Mutations in a nanobody modelled against protein S100-B

Target, vertebrate S100-B: MSELEKAMVALIDVFHQYSGREGDKHKLKKSELKELINNELSHFLEEIKEQEVVDKVMETLDEDGDGECDFQEFMAFVAMVTTACHEFFEHE

Starting nanobody: QVQLQESGGGLVQPGGSLRLSCAASGSSELILLMGWYRQVPGKERELVATILSGGGTRFADSARGRFTISRGNAKNTVYLQMNNLKPEDTAVYYCWSYANSKGNPHTWGQGTQVTVSS

Here is the predicted structure of the unmutated complex.
Amino acid sequence: MSELEKAMVALIDVFHQYSGREGDKHKLKKSELKELINNELSHFLEEIKEQEVVDKVMETLDEDGDGECDFQEFMAFVAMVTTACHEFFEHE
Amino acid sequence: QVQLQESGGGLVQPGGSLRLSCAASGSSELILLMGWYRQVPGKERELVATILSGGGTRFADSARGRFTISRGNAKNTVYLQMNNLKPEDTAVYYCWSYANSKGNPHTWGQGTQVTVSS
């Protein structure tokens, strides 16, 4: 597998590692999303401690309004974080 | 939508120091990156410094060694400490943020004037 394909598999695996903990194994609850962010993105993002922030992140991601984050919504979030890191590392 | 408010600008003599502050408010959106740009009349805005939510910092070459960027005790407050100021540092300084948002993720402050003159 290419490096890009390996990265895509890793994203899928991490999502399922957290979404598979409770209830619907195909979606992240707010608590699972918070844990994913705090454990897996700790070098890029400050730890999320306030419920208000967790609620807002979910509200921003939750396109279908079911209160949970599916894989497609998770990938949109990863795109936002990756874009911020890309901008941070650019010389201009 | 996040709103940014800058403060701390003013007139200072060459060799002097200023500390700019930027406070983010009006939303609980997750801010991923904050920073400072500056603009001299007739020129494009240029990056001065950035800070990731996780604490990493970067500087433009013109600022390296003279400026520092830090977060305040209050979440979503950022400071730019400017030391050994030179006349060429005269500009409007804009706070900038990039947040997790359904709309436009970029937010700019209104700007604060820094003038370095004897």
């Amino acid at each position: 597998m290419s490096e890009l394909e390996k990265a895509m598999v890793a994203l899928i695996d991490v999502f399922h590692q957290y979404s598979g903990r409770e209830g619907d194994k195909h979606k992240l609850k707010k608590s699972e999303l918070k844990e994913l962010i705090n454990n897996e993105l700790s070098h890029f993002l400050e730890e999320i401690k306030e419920q208000e922030v967790v609620d807002k992140v979910m509200e921003t991601l939750d396109e279908d309004g079911d209160g949970e984050c599916d894989f497609q919504e998770f990938m949109a979030f990863v795109a936002m974080v990756t874009t911020a890191c890309h901008e941070f590392f650019e010389h201009e | 939508q996040v709103q940014l408010q800058e403060s701390g600008g003013g007139l200072v003599q060459p060799g002097g120091s200023l500390r700019l502050s930027c406070a983010a408010s009006g939303s609980s959106e997750l801010i991923l990156l904050m920073g400072w740009y500056r603009q001299v009349p007739g020129k494009e805005r240029e990056l001065v410094a950035t800070i990731l939510s996780g604490g990493g910092t970067r500087f433009a070459d013109s600022a390296r060694g003279r400026f520092t960027i830090s977060r305040g005790n209050a979440k979503n407050t950022v400071y730019l400490q400017m030391n050994n100021l030179k006349p060429e540092d005269t500009a409007v300084y804009y706070c900038w943020s990039y947040a997790n948002s359904k709309g436009n993720p970029h937010t700019w402050g209104q700007g604060t004037q820094v003038t370095v003159s004897s």

The site was a largely helical hydrophobic surface, including target V57, F77, M80, A84 and F88, bordered by the H43–E46 loop and by charged residues such as K56 and E87. Structures and effects on binding all came from computational prediction and are plausible estimates, not measurements. Each candidate was built on, and compared with, the best design so far, called the template. Numbering is sequential along each chain, not an antibody scheme.

The first candidate carried S53M in CDR2, where serine lay against target L45 and hydrogen-bonded to the E46 backbone. Computed binding was essentially unchanged, and the starting design remained the template. Methionine bonded to E46 through its own backbone, suggesting that the serine hydroxyl was dispensable.

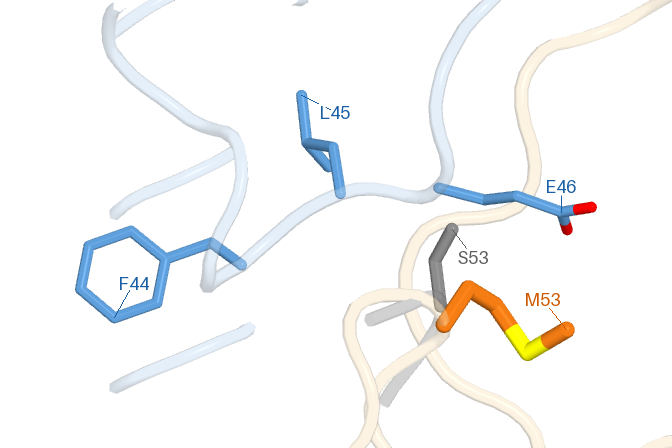
Binder S53M by target F44, L45 and E46, with the old side chain gray, the new one orange and target residues blue. Here and below, any dashes link polar atoms that lie close in one sampled model; only those that persist from model to model count as bonds in the text.

P105F replaced a CDR3 proline that only grazed target M80. The candidate ranked level with the template and was set aside. Phenylalanine packed on M80, but binder Y98 lost hold of target M80 and E87, so gains and losses may have cancelled.

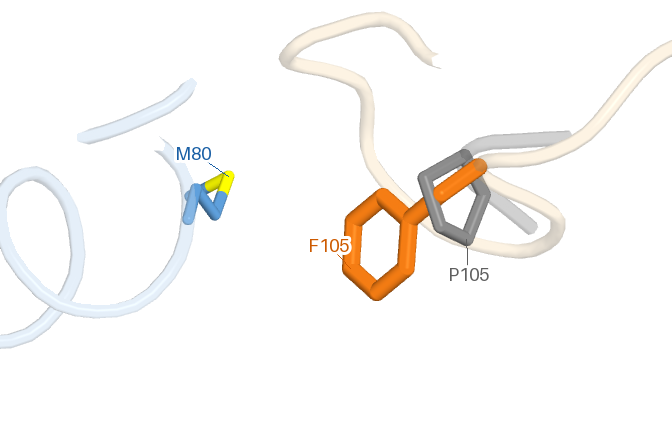
Binder P105F beside target M80.

Next, S53I was paired with Y98P, which removed a CDR3 tyrosine resting on target M80, T83, A84 and E87. The modelled interaction stayed about as strong, and neither mutation was kept. Isoleucine still met target L45, while proline touched only E87. The tyrosine's broad contact apparently added little, unless isoleucine compensated.

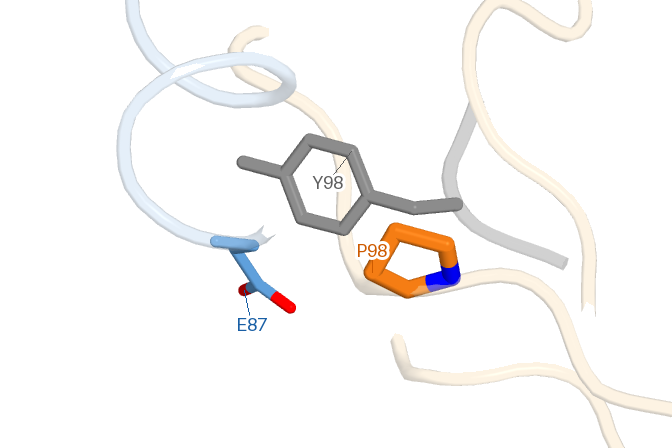
Binder Y98P near target E87, with the old binder laid onto the new pose.

L52Y altered a CDR2 leucine that packed on target F88. The modelled interface deteriorated sharply, and the mutation was discarded. No reliable pose emerged, but a rigid ring with a polar tip may have been too bulky for this hydrophobic spot.

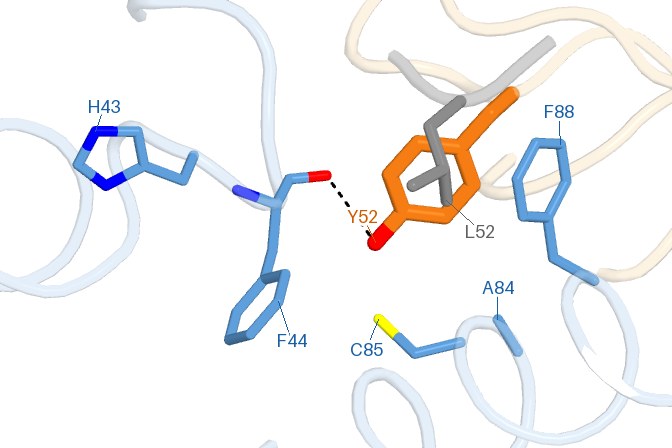
Binder L52Y with target H43, F44, A84, C85 and F88.

L33E in CDR1 and L52M together replaced two leucines lying against target F88. Computed binding fell steeply, and the pair was rejected. The model could not place this nanobody with confidence. A carboxylate beside F88 and the acidic E87 was a plausible cause, although the mutations were not separated.

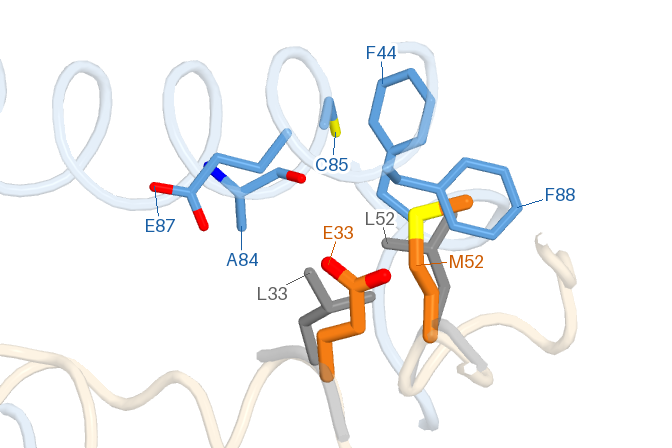
Binder L33E and L52M near target F44, A84, C85, E87 and F88, with the variant laid onto the earlier design's pose.

L33F changed the first of those leucines alone. It was predicted to destabilize the complex and was dropped. The pose was again uncertain, but hydrophobicity alone seemed insufficient beside target F88, and shape probably mattered too.

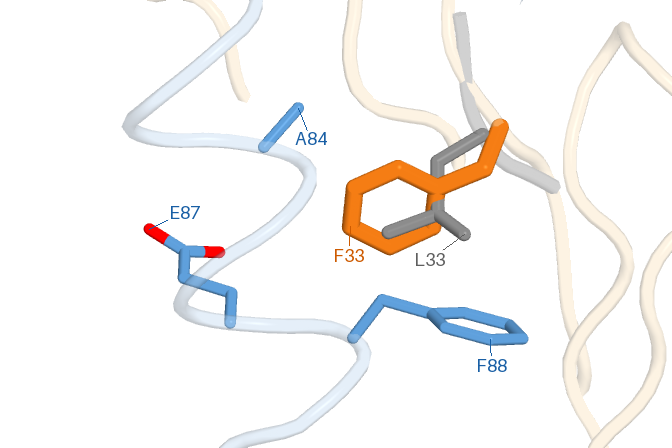
Binder L33F with target A84, E87 and F88.

In CDR3, N100L replaced an asparagine that touched target F77. Computed binding went up, and this candidate became the template. Leucine reached target V57, T60, F77 and M80, although binder L32 and Y98 gave up some packing. A nonpolar side chain probably suited this patch better than an amide, which is costly to bury without hydrogen-bond partners.

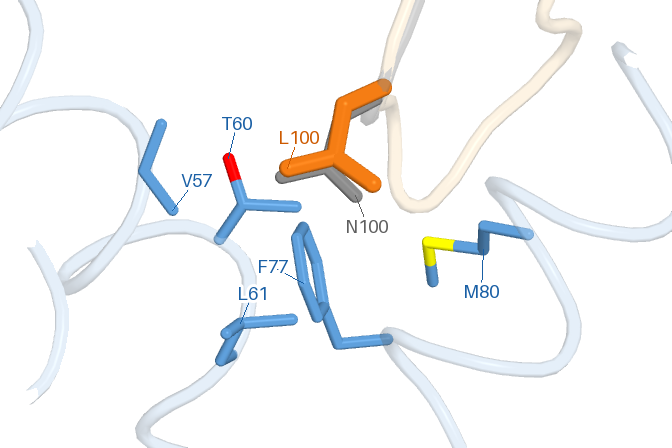
Binder N100L among target V57, T60, L61, F77 and M80.

L30T and S53Y followed. In the template, CDR1 residue L30 packed on target I48 and V57, while S53 engaged L45 and the E46 backbone. The candidate ranked lower and was not retained. Both new side chains barely reached the target, and the salt bridge from binder R71 to target E46 gave way to one from binder K75. Lost packing at either position could have been responsible.

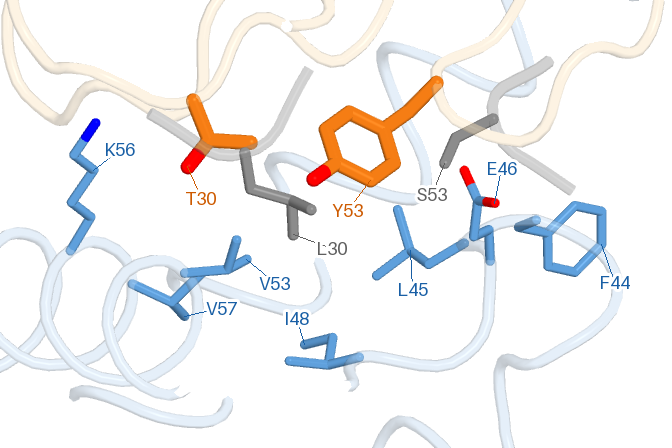
Binder S53Y and L30T with target F44, L45, E46, I48, V53, K56 and V57.

L100R exchanged the leucine covering target V57, T60, F77 and M80 for arginine. The modelled interaction got weaker, so leucine stayed. There was no dependable pose to inspect, but a charge would be expected to fit poorly where leucine had outperformed a polar amide.

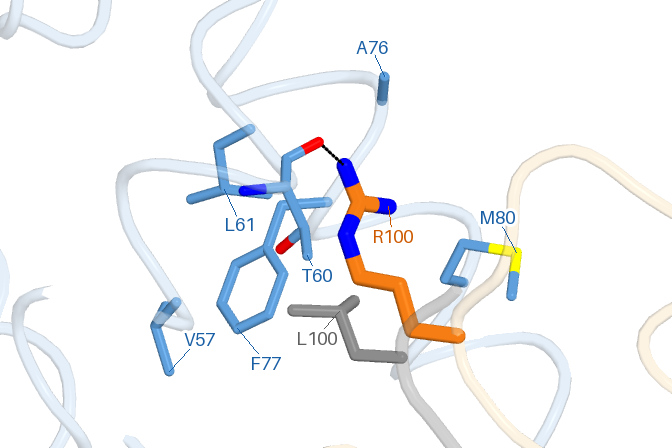
Binder L100R with target V57, T60, L61, A76, F77 and M80.

G56D and G103P replaced two glycines, one in CDR2 that brushed target F88 and one in CDR3 without lasting target contact. The pair was predicted to stabilize the complex, and both entered the template. D56 hydrogen-bonded to target H43 and packed on F88, while binder L52 gained target F44. P103 stayed clear of the target but may have stiffened its loop. Their separate contributions were unknown.

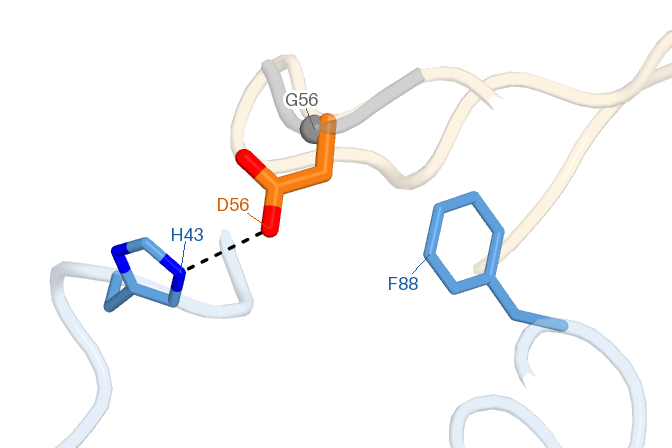
Binder G56D beside target H43 and F88.

H106Y altered a CDR3 histidine hydrogen-bonded to target E87. The ranking hardly moved, and histidine was retained. Tyrosine kept that bond and packed on E87, while binder Y98 lost the same contact, suggesting an even trade.

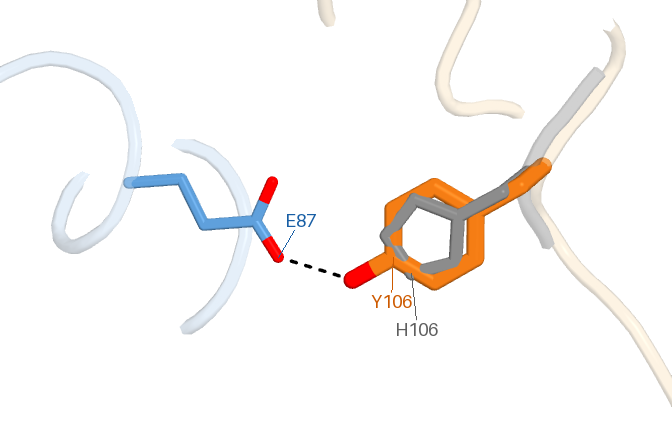
Binder H106Y beside target E87.

L32M was combined with S101V. CDR1 residue L32 packed on target L45, V81 and A84, and CDR3 residue S101 skimmed T60 and M80. Computed binding went down, and the template stood. Methionine kept the same partners and valine remained peripheral, but binder S53, G54 and D56 lost hydrogen bonds to the target's H43–E46 loop. Either mutation might have disturbed the seating of CDR2.

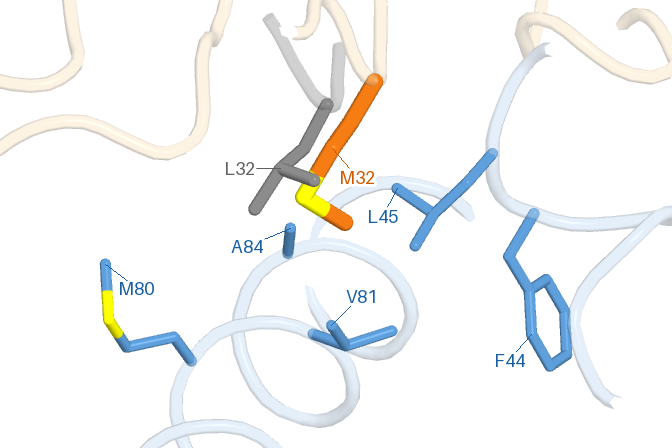
Binder L32M with target F44, L45, M80, V81 and A84.

Y98S shortened the tyrosine then lying on target T83, A84 and E87. The modelled interface was neither better nor worse, and the mutation was not adopted. Serine scarcely touched A84 and E87, and the bond from binder D56 to target H43 disappeared. As with proline, the result suggested that the ring was dispensable.

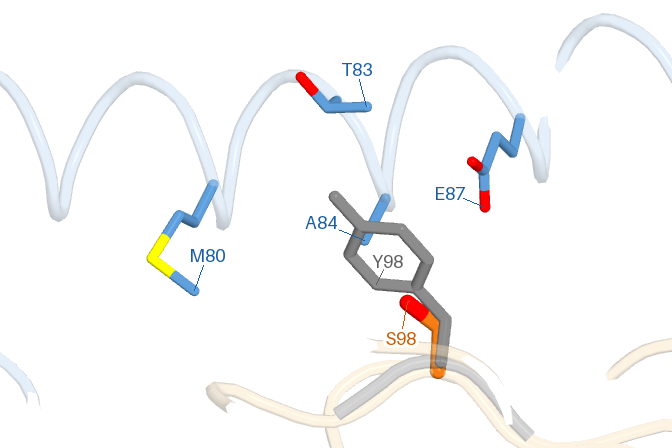
Binder Y98S with target M80, T83, A84 and E87.

W96P and K102T changed CDR3 together. W96 had only glanced off target E87, whereas K102 packed on T60 and formed a salt bridge with E63. The candidate ranked far lower and was abandoned. Neither replacement held a steady target contact. Losing the salt bridge may have hurt, as may a proline distorting the base of the loop.

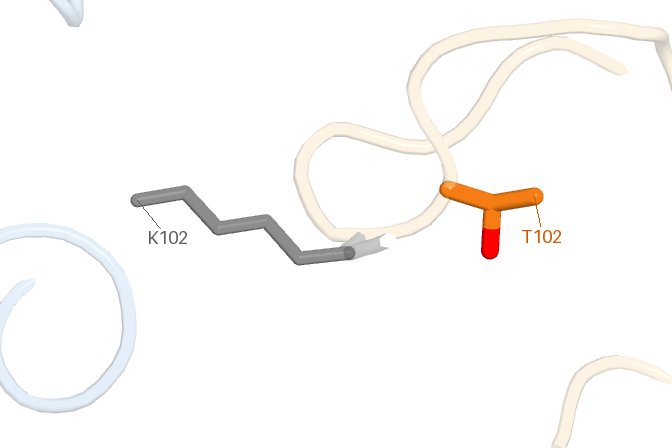
Binder K102T, with the old binder laid onto the new pose and no target residue close enough to draw.

L52M was then paired with Y98R. L52 packed on target F44, C85 and F88, and Y98 on T83, A84 and E87. The modelled interface improved, and both mutations joined the template. Methionine retained F44 and F88, while arginine lay on A84 and formed a salt bridge with E87. Charge pairing was a plausible but unisolated source of the gain. Methionine's tolerance here also pointed to L33E as the likelier problem in the earlier pair.

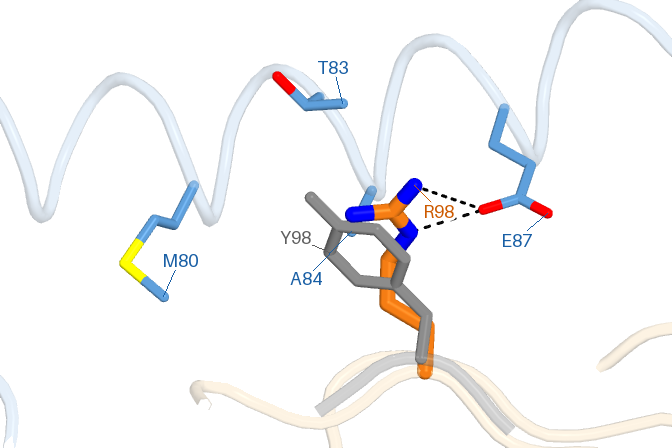
Binder Y98R with target M80, T83, A84 and E87.

L33I was tested with the reversion M52L. L33 rested on target E87 and F88, and M52 on F44 and F88. The modelled interaction weakened, and neither was carried forward. Leucine 52 kept methionine's partners, while isoleucine touched F88 but lost E87. Its branching near the backbone may have fitted poorly, though the reversion could also have contributed.

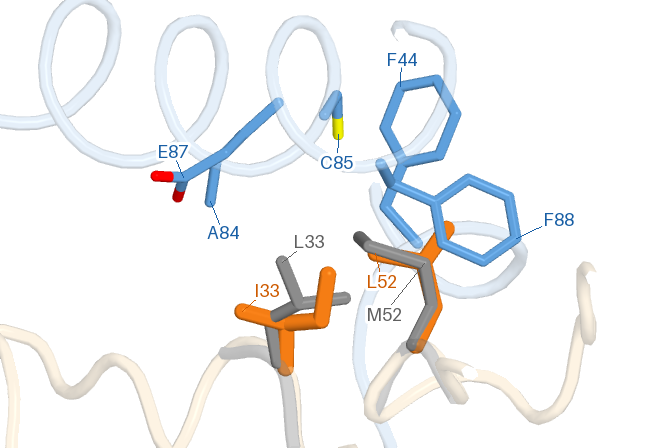
Binder M52L and L33I with target F44, A84, C85, E87 and F88.

The best design overall carried L52M, G56D, Y98R, N100L and G103P. It ranked far above the start, and its predicted interface was of moderate confidence.

Final nanobody: QVQLQESGGGLVQPGGSLRLSCAASGSSELILLMGWYRQVPGKERELVATIMSGGDTRFADSARGRFTISRGNAKNTVYLQMNNLKPEDTAVYYCWSRALSKPNPHTWGQGTQVTVSS

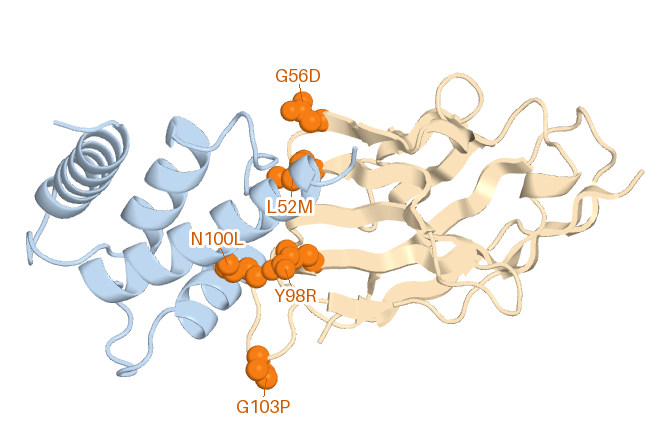
The whole final complex, with the target pale blue, the binder pale orange and side chains differing from the start as orange spheres.

Overall, the predictions favored aliphatic side chains on the target's hydrophobic surface. The clearest case was binder L100 on target V57, F77 and M80. The best design also kept leucines at binder positions 30 and 32, covering target I48, V53, V57, V81 and A84, and met target F88 with binder L33 and M52.

Around this core, the favored design had complementary polar groups: binder R71, R98 and K102 paired with target E46, E87 and E63, respectively, and binder D56 bonded to target H43. Binder S53, G54 and R58 added hydrogen bonds to the target backbone. Positions 53, 98, 105 and 106 tolerated some substitutions with little predicted effect, so extra contact alone was no assurance of gain. The predictions argued against aromatic rings at 33 or 52 and arginine at 100 and, less directly because the mutations came in pairs, against an acid at 33, a small polar residue at 30, proline at 96 or loss of the lysine at 102.